Biochemist: The target is endoribonuclease YbeY from Bifidobacterium adolescentis: MSVEVTNETAWQIDGKIFSDLGVWVMSQMRVSTQSDLTIMFVDPDPIAQLHMRWMNLEGPTDVMSFPMDELRPGDGGTEMEGVLGDIVLCPWVAAQQALAAGHSTMEEMMLLTIHGILHLLGYDHVTPEQERQMFGLQRQLLLTFFALRQGAGARATLPAGTPDALAEWDREHAAGGKTAK

The starting minibinder is: MSDDEYRRIRAALHRIFVKLLLEVPDADAETIRRLLVARSQPYLREPEIARNFDAQFDLILRRFRDGLRR

Computed backbone of the complex, before any changes:
């Protein structure tokens, strides 16, 4: 299983956390270990051009998903393998959304990563029922990922408040992104 | 080549395709194809990749139009 992370921005992004998240989500969704995903971080202008050209919508967006092999979650027996596709994520938009939502840019980017992976696996949120299913699953995957990173014995001494640790990460890394736009 | 290696190369080609769309958003499909060939030269030295390139490009383009999600 391979999760490639590329950063086309000046934001300081620890790709290891996002590759680990990608592996975690695909494993939980019972995707074969013989599967590939790309996560790409981009600036607002490139994603805005893509958004207009292919979706006829103005302005940058937070995340876009580009499927390749149309994989689906495992259904309890048959592993699905192949190339999931690419997730294109804009840290600048994520930062604005995180501010409005009252959580860190890091948490928002992780949520958007999970969102993109679920889209690559055929989830959508067109109806209220689909929305509840998809967003509920996103939240469960994110919370479980955090719990595993905190609940290991070696992490028993972590500072109180996982949201505070993510906020500190955001302050340290967003400074680099601020200078690059 | 192994199935894993072939799959990783297909993933790399898809990634380069997406990067080209970000860099040259107004380019037509033939221009994107030529740029993809130019950027994929290391992979195209593999005979299996070169032999299947046009079919892979057509598949990527079709899936892109049908499957794009936000």
């Amino acid at each position: 299983m391979s999760v490639e992370v590329t950063n086309e921005t000046a934001w300081q992004i620890d790709g290891k956390i996002f590759s680990d998240l990608g592996v975690w989500v695909m494993s939980q969704m019972r995707v074969s270990t013989q599967s590939d995903l790309t996560i790409m971080f981009v600036d607002p202008d490139p994603i805005a051009q893509l958004h207009m050209r292919w979706m006829n919508l103005e302005g940058p967006t937070d995340v876009m998903s580009f499927p390749m092999d149309e994989l689906r979650p495992g259904d309890g027996g048959t592993e699905m393998e192949g190339v999931l596709g690419d997730i294109v994520l804009c840290p600048w938009v994520a930062a604005q959304q995180a501010l409005a939502a009252g959580h860190s840019t890091m948490e928002e980017m992780m949520l958007l990563t999970i969102h993109g992976i679920l889209h690559l696996l055929g989830y959508d949120h067109v109806t209220p029922e689909q929305e509840r299913q998809m967003f509920g699953l996103q939240r469960q995957l994110l919370l479980t990922f955090f719990a595993l990173r905190q609940g290991a014995g070696a992490r028993a001494t972590l500072p109180a408040g996982t949201p505070d640790a993510l906020a500190e990460w955001d302050r340290e890394h967003a400074a680099g992104g601020k200078t690059a736009k | 080549m192994s199935d894993d290696e072939y799959r990783r190369i297909r993933a790399a080609l898809h990634r380069i395709f997406v990067k080209l769309l970000l860099e040259v958003p107004d380019a037509d499909a033939e221009t994107i194809r030529r740029l993809l060939v130019a950027r994929s030269q290391p992979y195209l030295r593999e005979p299996e990749i070169a032999r299947n390139f046009d079919a892979q490009f057509d598949l990527i383009l079709r899936r892109f139009r049908d499957g794009l999600r936000r």

All structures and binding effects here are computed, not measured.

The first candidate makes the binder swaps p.Ala27Gln and p.Arg69Ala. The original loop residues hydrogen-bond through their backbones to target Arg53 and Ser65, respectively. What happens?

Structural biologist: It scores level with the start, which remains our baseline, the best design so far. Gln27 keeps its backbone bond, while Ala69 has no lasting contact, suggesting that Arg69 contributes little here.

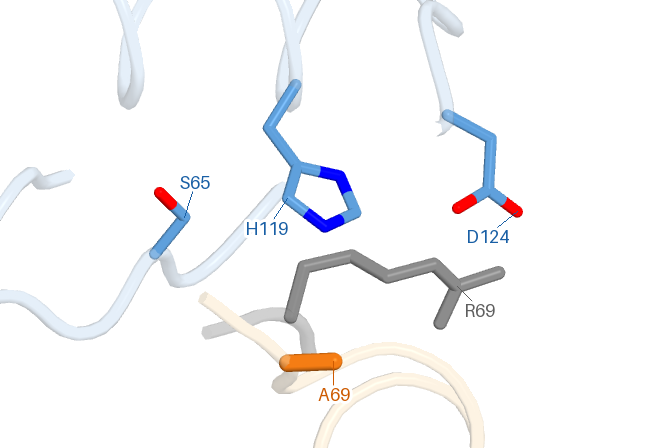
The p.Arg69Ala swap near target Ser65, His119 and Asp124, with the old side chain gray, the new orange and target residues blue. The close-ups each come from a single predicted structure, whose polar contacts are dashed; the text counts only contacts that most of the models share.

Biochemist: What about p.Arg7Pro, p.Ala11Gln and p.Lys19Met in helix 1? Arg7 and Lys19 form salt bridges with target Asp36 and Glu8, and Ala11 rests against target Asp36 and Val83.

Structural biologist: This scores far below the baseline and cannot be placed reliably on the target. Proline may disrupt the helix, and both bridging charges disappear, but the swaps' effects cannot be separated.

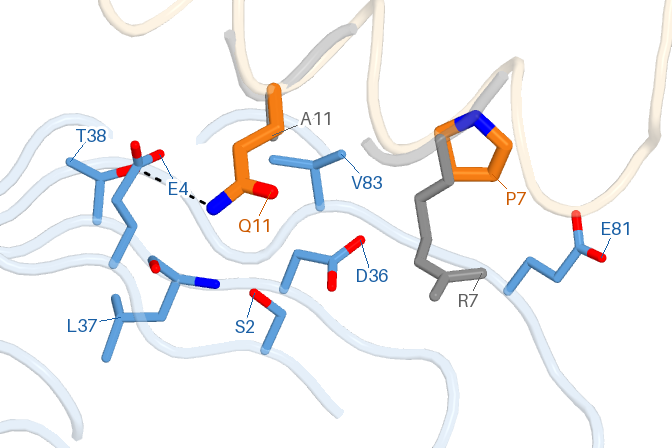
The p.Arg7Pro and p.Ala11Gln swaps near target Asp36 and Val83.

Biochemist: And p.Ala11Asn, p.Arg15Lys and p.Leu21Met? Along that helix, Ala11 touches target Asp36 and Val83, Arg15 hydrogen-bonds to target Thr38, and Leu21 meets target Trp54.

Structural biologist: Together they are predicted to be harmful. Asn11 and Met21 keep the same partners, while Lys15 trades the hydrogen bond for a salt bridge to target Glu4. That trade, or crowding at position 11, may be responsible.

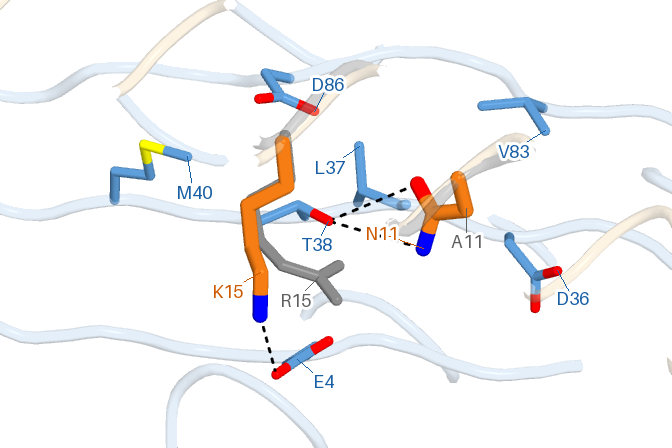
The p.Arg15Lys and p.Ala11Asn swaps near target Glu4, Asp36 and Thr38.

Biochemist: How do p.His14Tyr and p.Arg69Gln fare? His14, in helix 1, lies against target Phe66, Met68 and Gly85 and hydrogen-bonds to target Asp86. Arg69 bonds to target Ser65.

Structural biologist: They are predicted to be harmless, and the baseline stands. Gln69 loses steady contact. Tyr14 keeps histidine's neighbors and bonds instead to the backbone of target Phe66 and Pro67, so another polar ring seems acceptable.

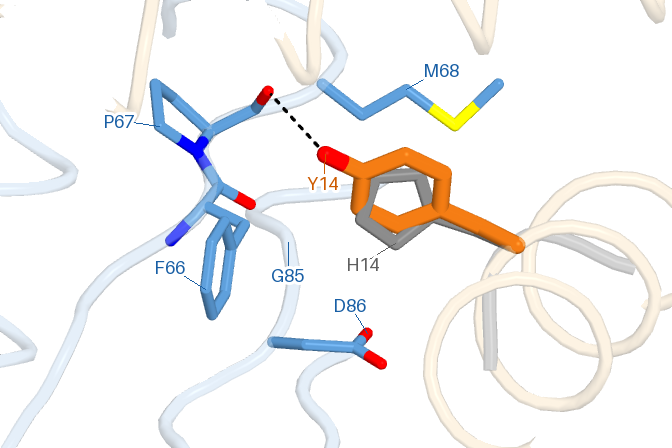
The p.His14Tyr swap near target Phe66, Pro67 and Asp86.

Biochemist: In helix 3, Phe64 leans on target Trp54 and Phe66. What does p.Phe64Gly do?

Structural biologist: It scores about the same and is not kept. Glycine only grazes target Trp54, but binder Leu21, Gln56 and Leu61 gain contacts with target Phe66, Met68 and Trp54, respectively, perhaps compensating.

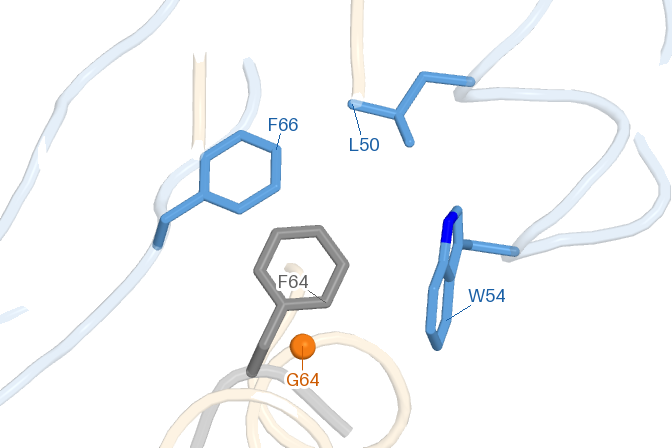
The p.Phe64Gly swap near target Leu50, Trp54 and Phe66.

Biochemist: What about the loop swaps p.Asp28Tyr and p.Arg70Val? Asp28 has no regular partner, and Arg70 touches target Met55.

Structural biologist: This candidate scores above the baseline and replaces it. Val70 nestles against target Met55 and Met64, and its backbone bonds to target His119, although the binder's bonds to target Arg53 disappear. Valine plausibly suits those greasy methionines. Tyr28 makes no lasting contact, but may still contribute.

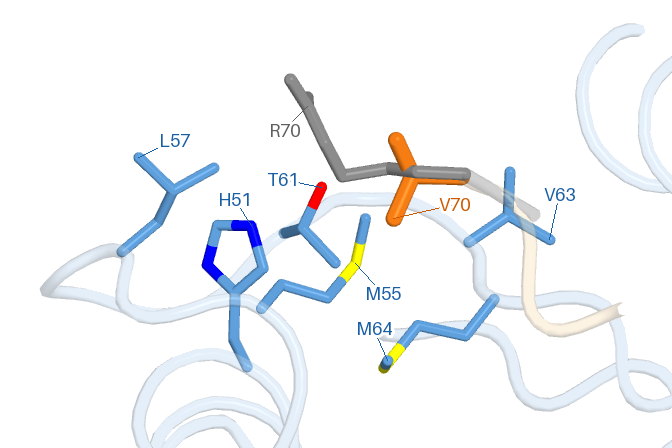
The p.Arg70Val swap near target Met55 and Met64.

Biochemist: Next come p.Lys19His, p.Leu68Asn and p.Arg69Lys. Lys19 pairs with target Glu8. In the tail, Leu68 touches target Met55, Met64 and Phe66, while Arg69 bonds to target Ser65 and now pairs with target Asp124.

Structural biologist: The combination is predicted to be very harmful. His19 still touches target Glu8, but both salt bridges vanish, and Asn68 and Lys69 hardly reach the target. Losing both charge pairing and hydrophobic contact probably explains it.

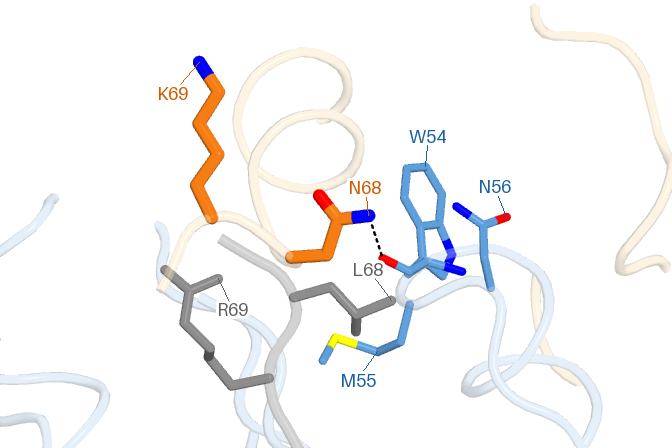
The p.Leu68Asn and p.Arg69Lys swaps near target Trp54 and Met55, with the old binder overlaid on the new pose.

Biochemist: And p.Arg15Tyr, p.Leu21Val and p.Arg63Asp? Arg15 bonds to target Thr38, Leu21 now touches target Leu50, and Arg63 in helix 3 pairs with target Glu70.

Structural biologist: That scores far below the baseline, with no trustworthy binding arrangement. Aspartate might repel target Glu70, though either other swap could matter too.

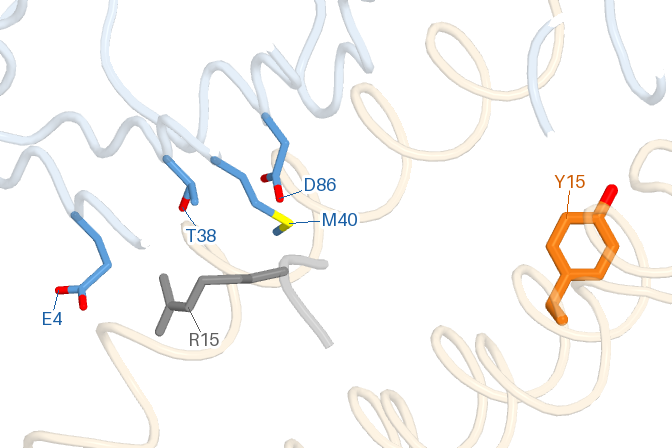
The p.Arg15Tyr swap, overlaid on the earlier pose, near target Glu4 and Thr38.

Biochemist: What of p.Phe64Val with p.Leu68Ile? Both old residues contact target Phe66. Phe64 also meets target Trp54, and Leu68 meets target Met55 and Met64.

Structural biologist: The pair is predicted to be strongly harmful, and its placement is uncertain. Since position 64 tolerates glycine, suspicion falls on isoleucine's different branching at 68, though no contacts are available to confirm it.

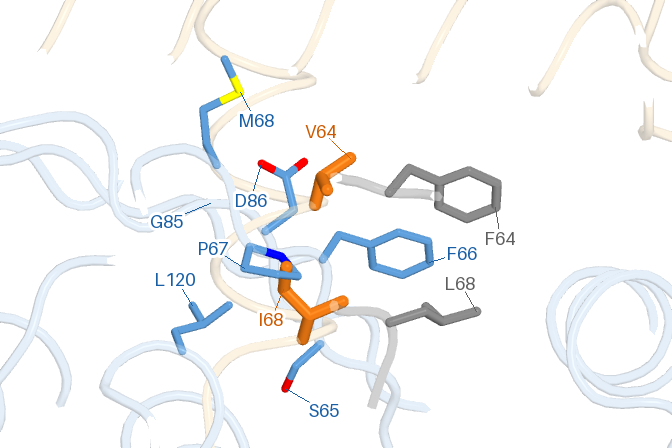
The p.Leu68Ile and p.Phe64Val swaps, overlaid on the earlier pose, near target Ser65 and Phe66.

Biochemist: Another candidate combines p.Leu61Trp, p.Arg63Asn and p.Phe64Val. Leu61 has no steady partner, Arg63 engages target Met68 and Glu70, and Phe64 touches target Trp54 and Phe66.

Structural biologist: It scores above the baseline, so all three carry forward. Trp61 reaches target Trp54, Asn63 bonds to the backbone of target Pro67 and Met68, and Val64 keeps phenylalanine's partners. The added aromatic contact and backbone bonding may outweigh the lost salt bridge to target Glu70.

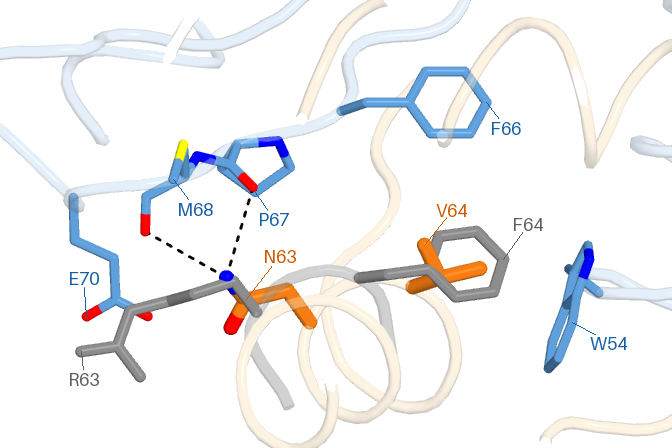
The p.Arg63Asn and p.Phe64Val swaps near target Trp54, Phe66, Pro67 and Met68.

Biochemist: What about p.His14Ser alone? His14 still sits against target Phe66, Met68 and Gly85, bonded to target Asp86.

Structural biologist: It scores far below the baseline, and no convincing complex emerges. Serine is probably too small to fill the space that histidine or tyrosine occupies.

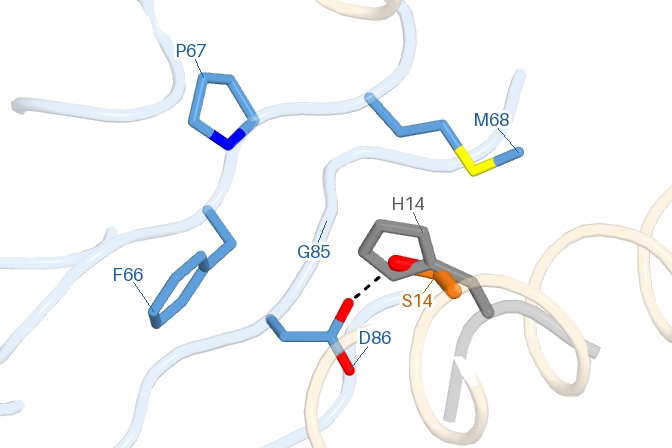
The p.His14Ser swap near target Phe66, Met68 and Asp86.

Biochemist: And p.Gly67Arg? Gly67, in helix 3, just brushes target Pro67.

Structural biologist: This swap is predicted to be helpful and joins the baseline. Arg67 lies against target Pro67 and Glu70, although binder Arg65 leaves target Trp54. Arginine likely adds contact surface near an acidic residue, and may steady the helix.

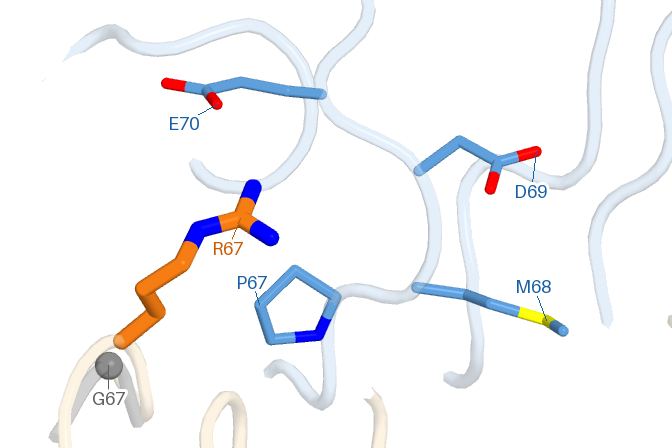
The p.Gly67Arg swap near target Pro67 and Glu70.

Biochemist: In helix 1, Arg10 touches target Met68 and forms a salt bridge with target Asp69. How does p.Arg10Tyr fare?

Structural biologist: It scores far below the baseline. Tyr10 touches target Met68, Asp69 and Glu70 and bonds to that aspartate's backbone, but the salt bridge is gone. Binder Ile60 and Asn63 also lose their interactions with target Met68. New contacts from the binder's N-terminus apparently cannot compensate.

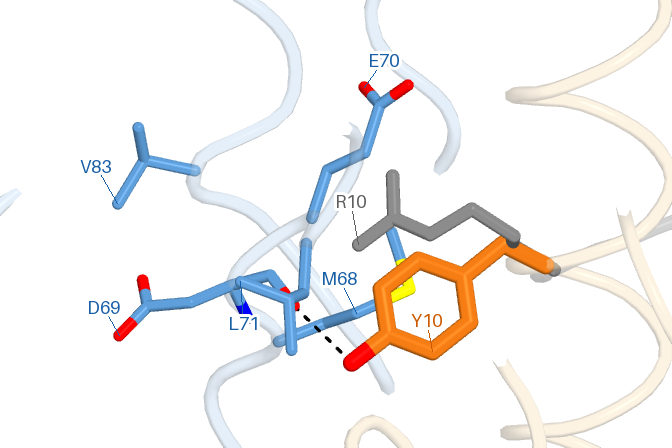
The p.Arg10Tyr swap near target Met68, Asp69 and Glu70.

Biochemist: Leu21 now rests on target Leu50 and Phe66. What does p.Leu21Ser do?

Structural biologist: It is predicted to be very harmful, leaving the binder without a dependable placement. A small polar side chain probably cannot cover that hydrophobic patch.

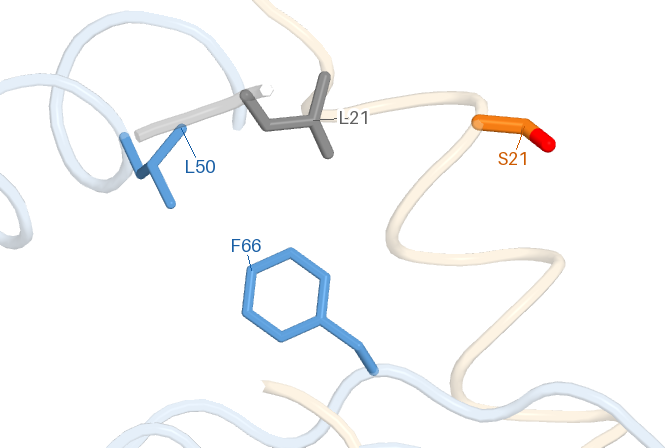
The p.Leu21Ser swap, overlaid on the earlier pose, near target Leu50 and Phe66.

Biochemist: And p.His14Phe, p.Leu59Arg and p.Arg67Gly? His14 bonds to target Asp86, Leu59 in helix 3 skims target Met68, and Arg67 contacts target Pro67 and Glu70.

Structural biologist: This candidate scores far below the baseline, with its position unresolved. Phenylalanine lacks the hydrogen-bonding groups of histidine and tyrosine, which may matter. However, a helpful swap is also undone, and Arg59 could contribute.

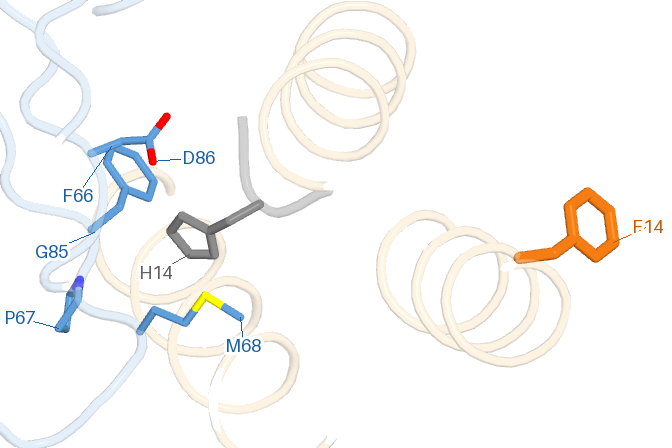
The p.His14Phe swap, overlaid on the earlier pose, near target Phe66 and Asp86.

Biochemist: Which design is best overall?

Structural biologist: The one carrying p.Asp28Tyr, p.Leu61Trp, p.Arg63Asn, p.Phe64Val, p.Gly67Arg and p.Arg70Val. It scores far above the start, with a confidently predicted interface.

Its sequence is: MSDDEYRRIRAALHRIFVKLLLEVPDAYAETIRRLLVARSQPYLREPEIARNFDAQFDLIWRNVRDRLRV

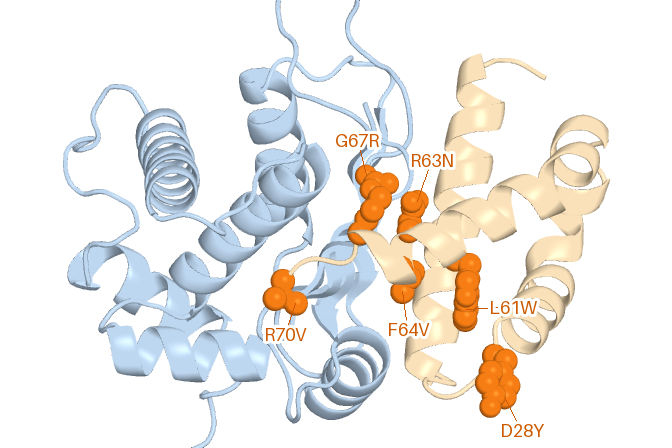
The whole final complex, with the target pale blue, the binder pale orange and side chains that differ from the start as orange spheres.

Biochemist: So what does this target want from a binder?

Structural biologist: In helix 1, the predictions favor arginine at 10 beside target Asp69, a hydrogen-bonding ring at 14 near target Phe66 and Asp86, and leucine at 21 against target Leu50 and Phe66. Single swaps show that these positions matter. Support for keeping binder Arg7, Ala11, Arg15, Lys19 and Leu68 comes only from combined swaps.

In helix 3 and the tail, they favor arginine at 67 beside target Pro67 and Glu70. Binder Trp61, Asn63 and Val70 arrive in helpful combinations, offering aromatic contact, bonds to the target backbone and hydrophobic cover, while position 64 need not be large.

The predictions argue against small polar residues at 14 or 21 and tyrosine at 10, and, less certainly, against proline in helix 1, an acid at 63 and replacing leucine at 68.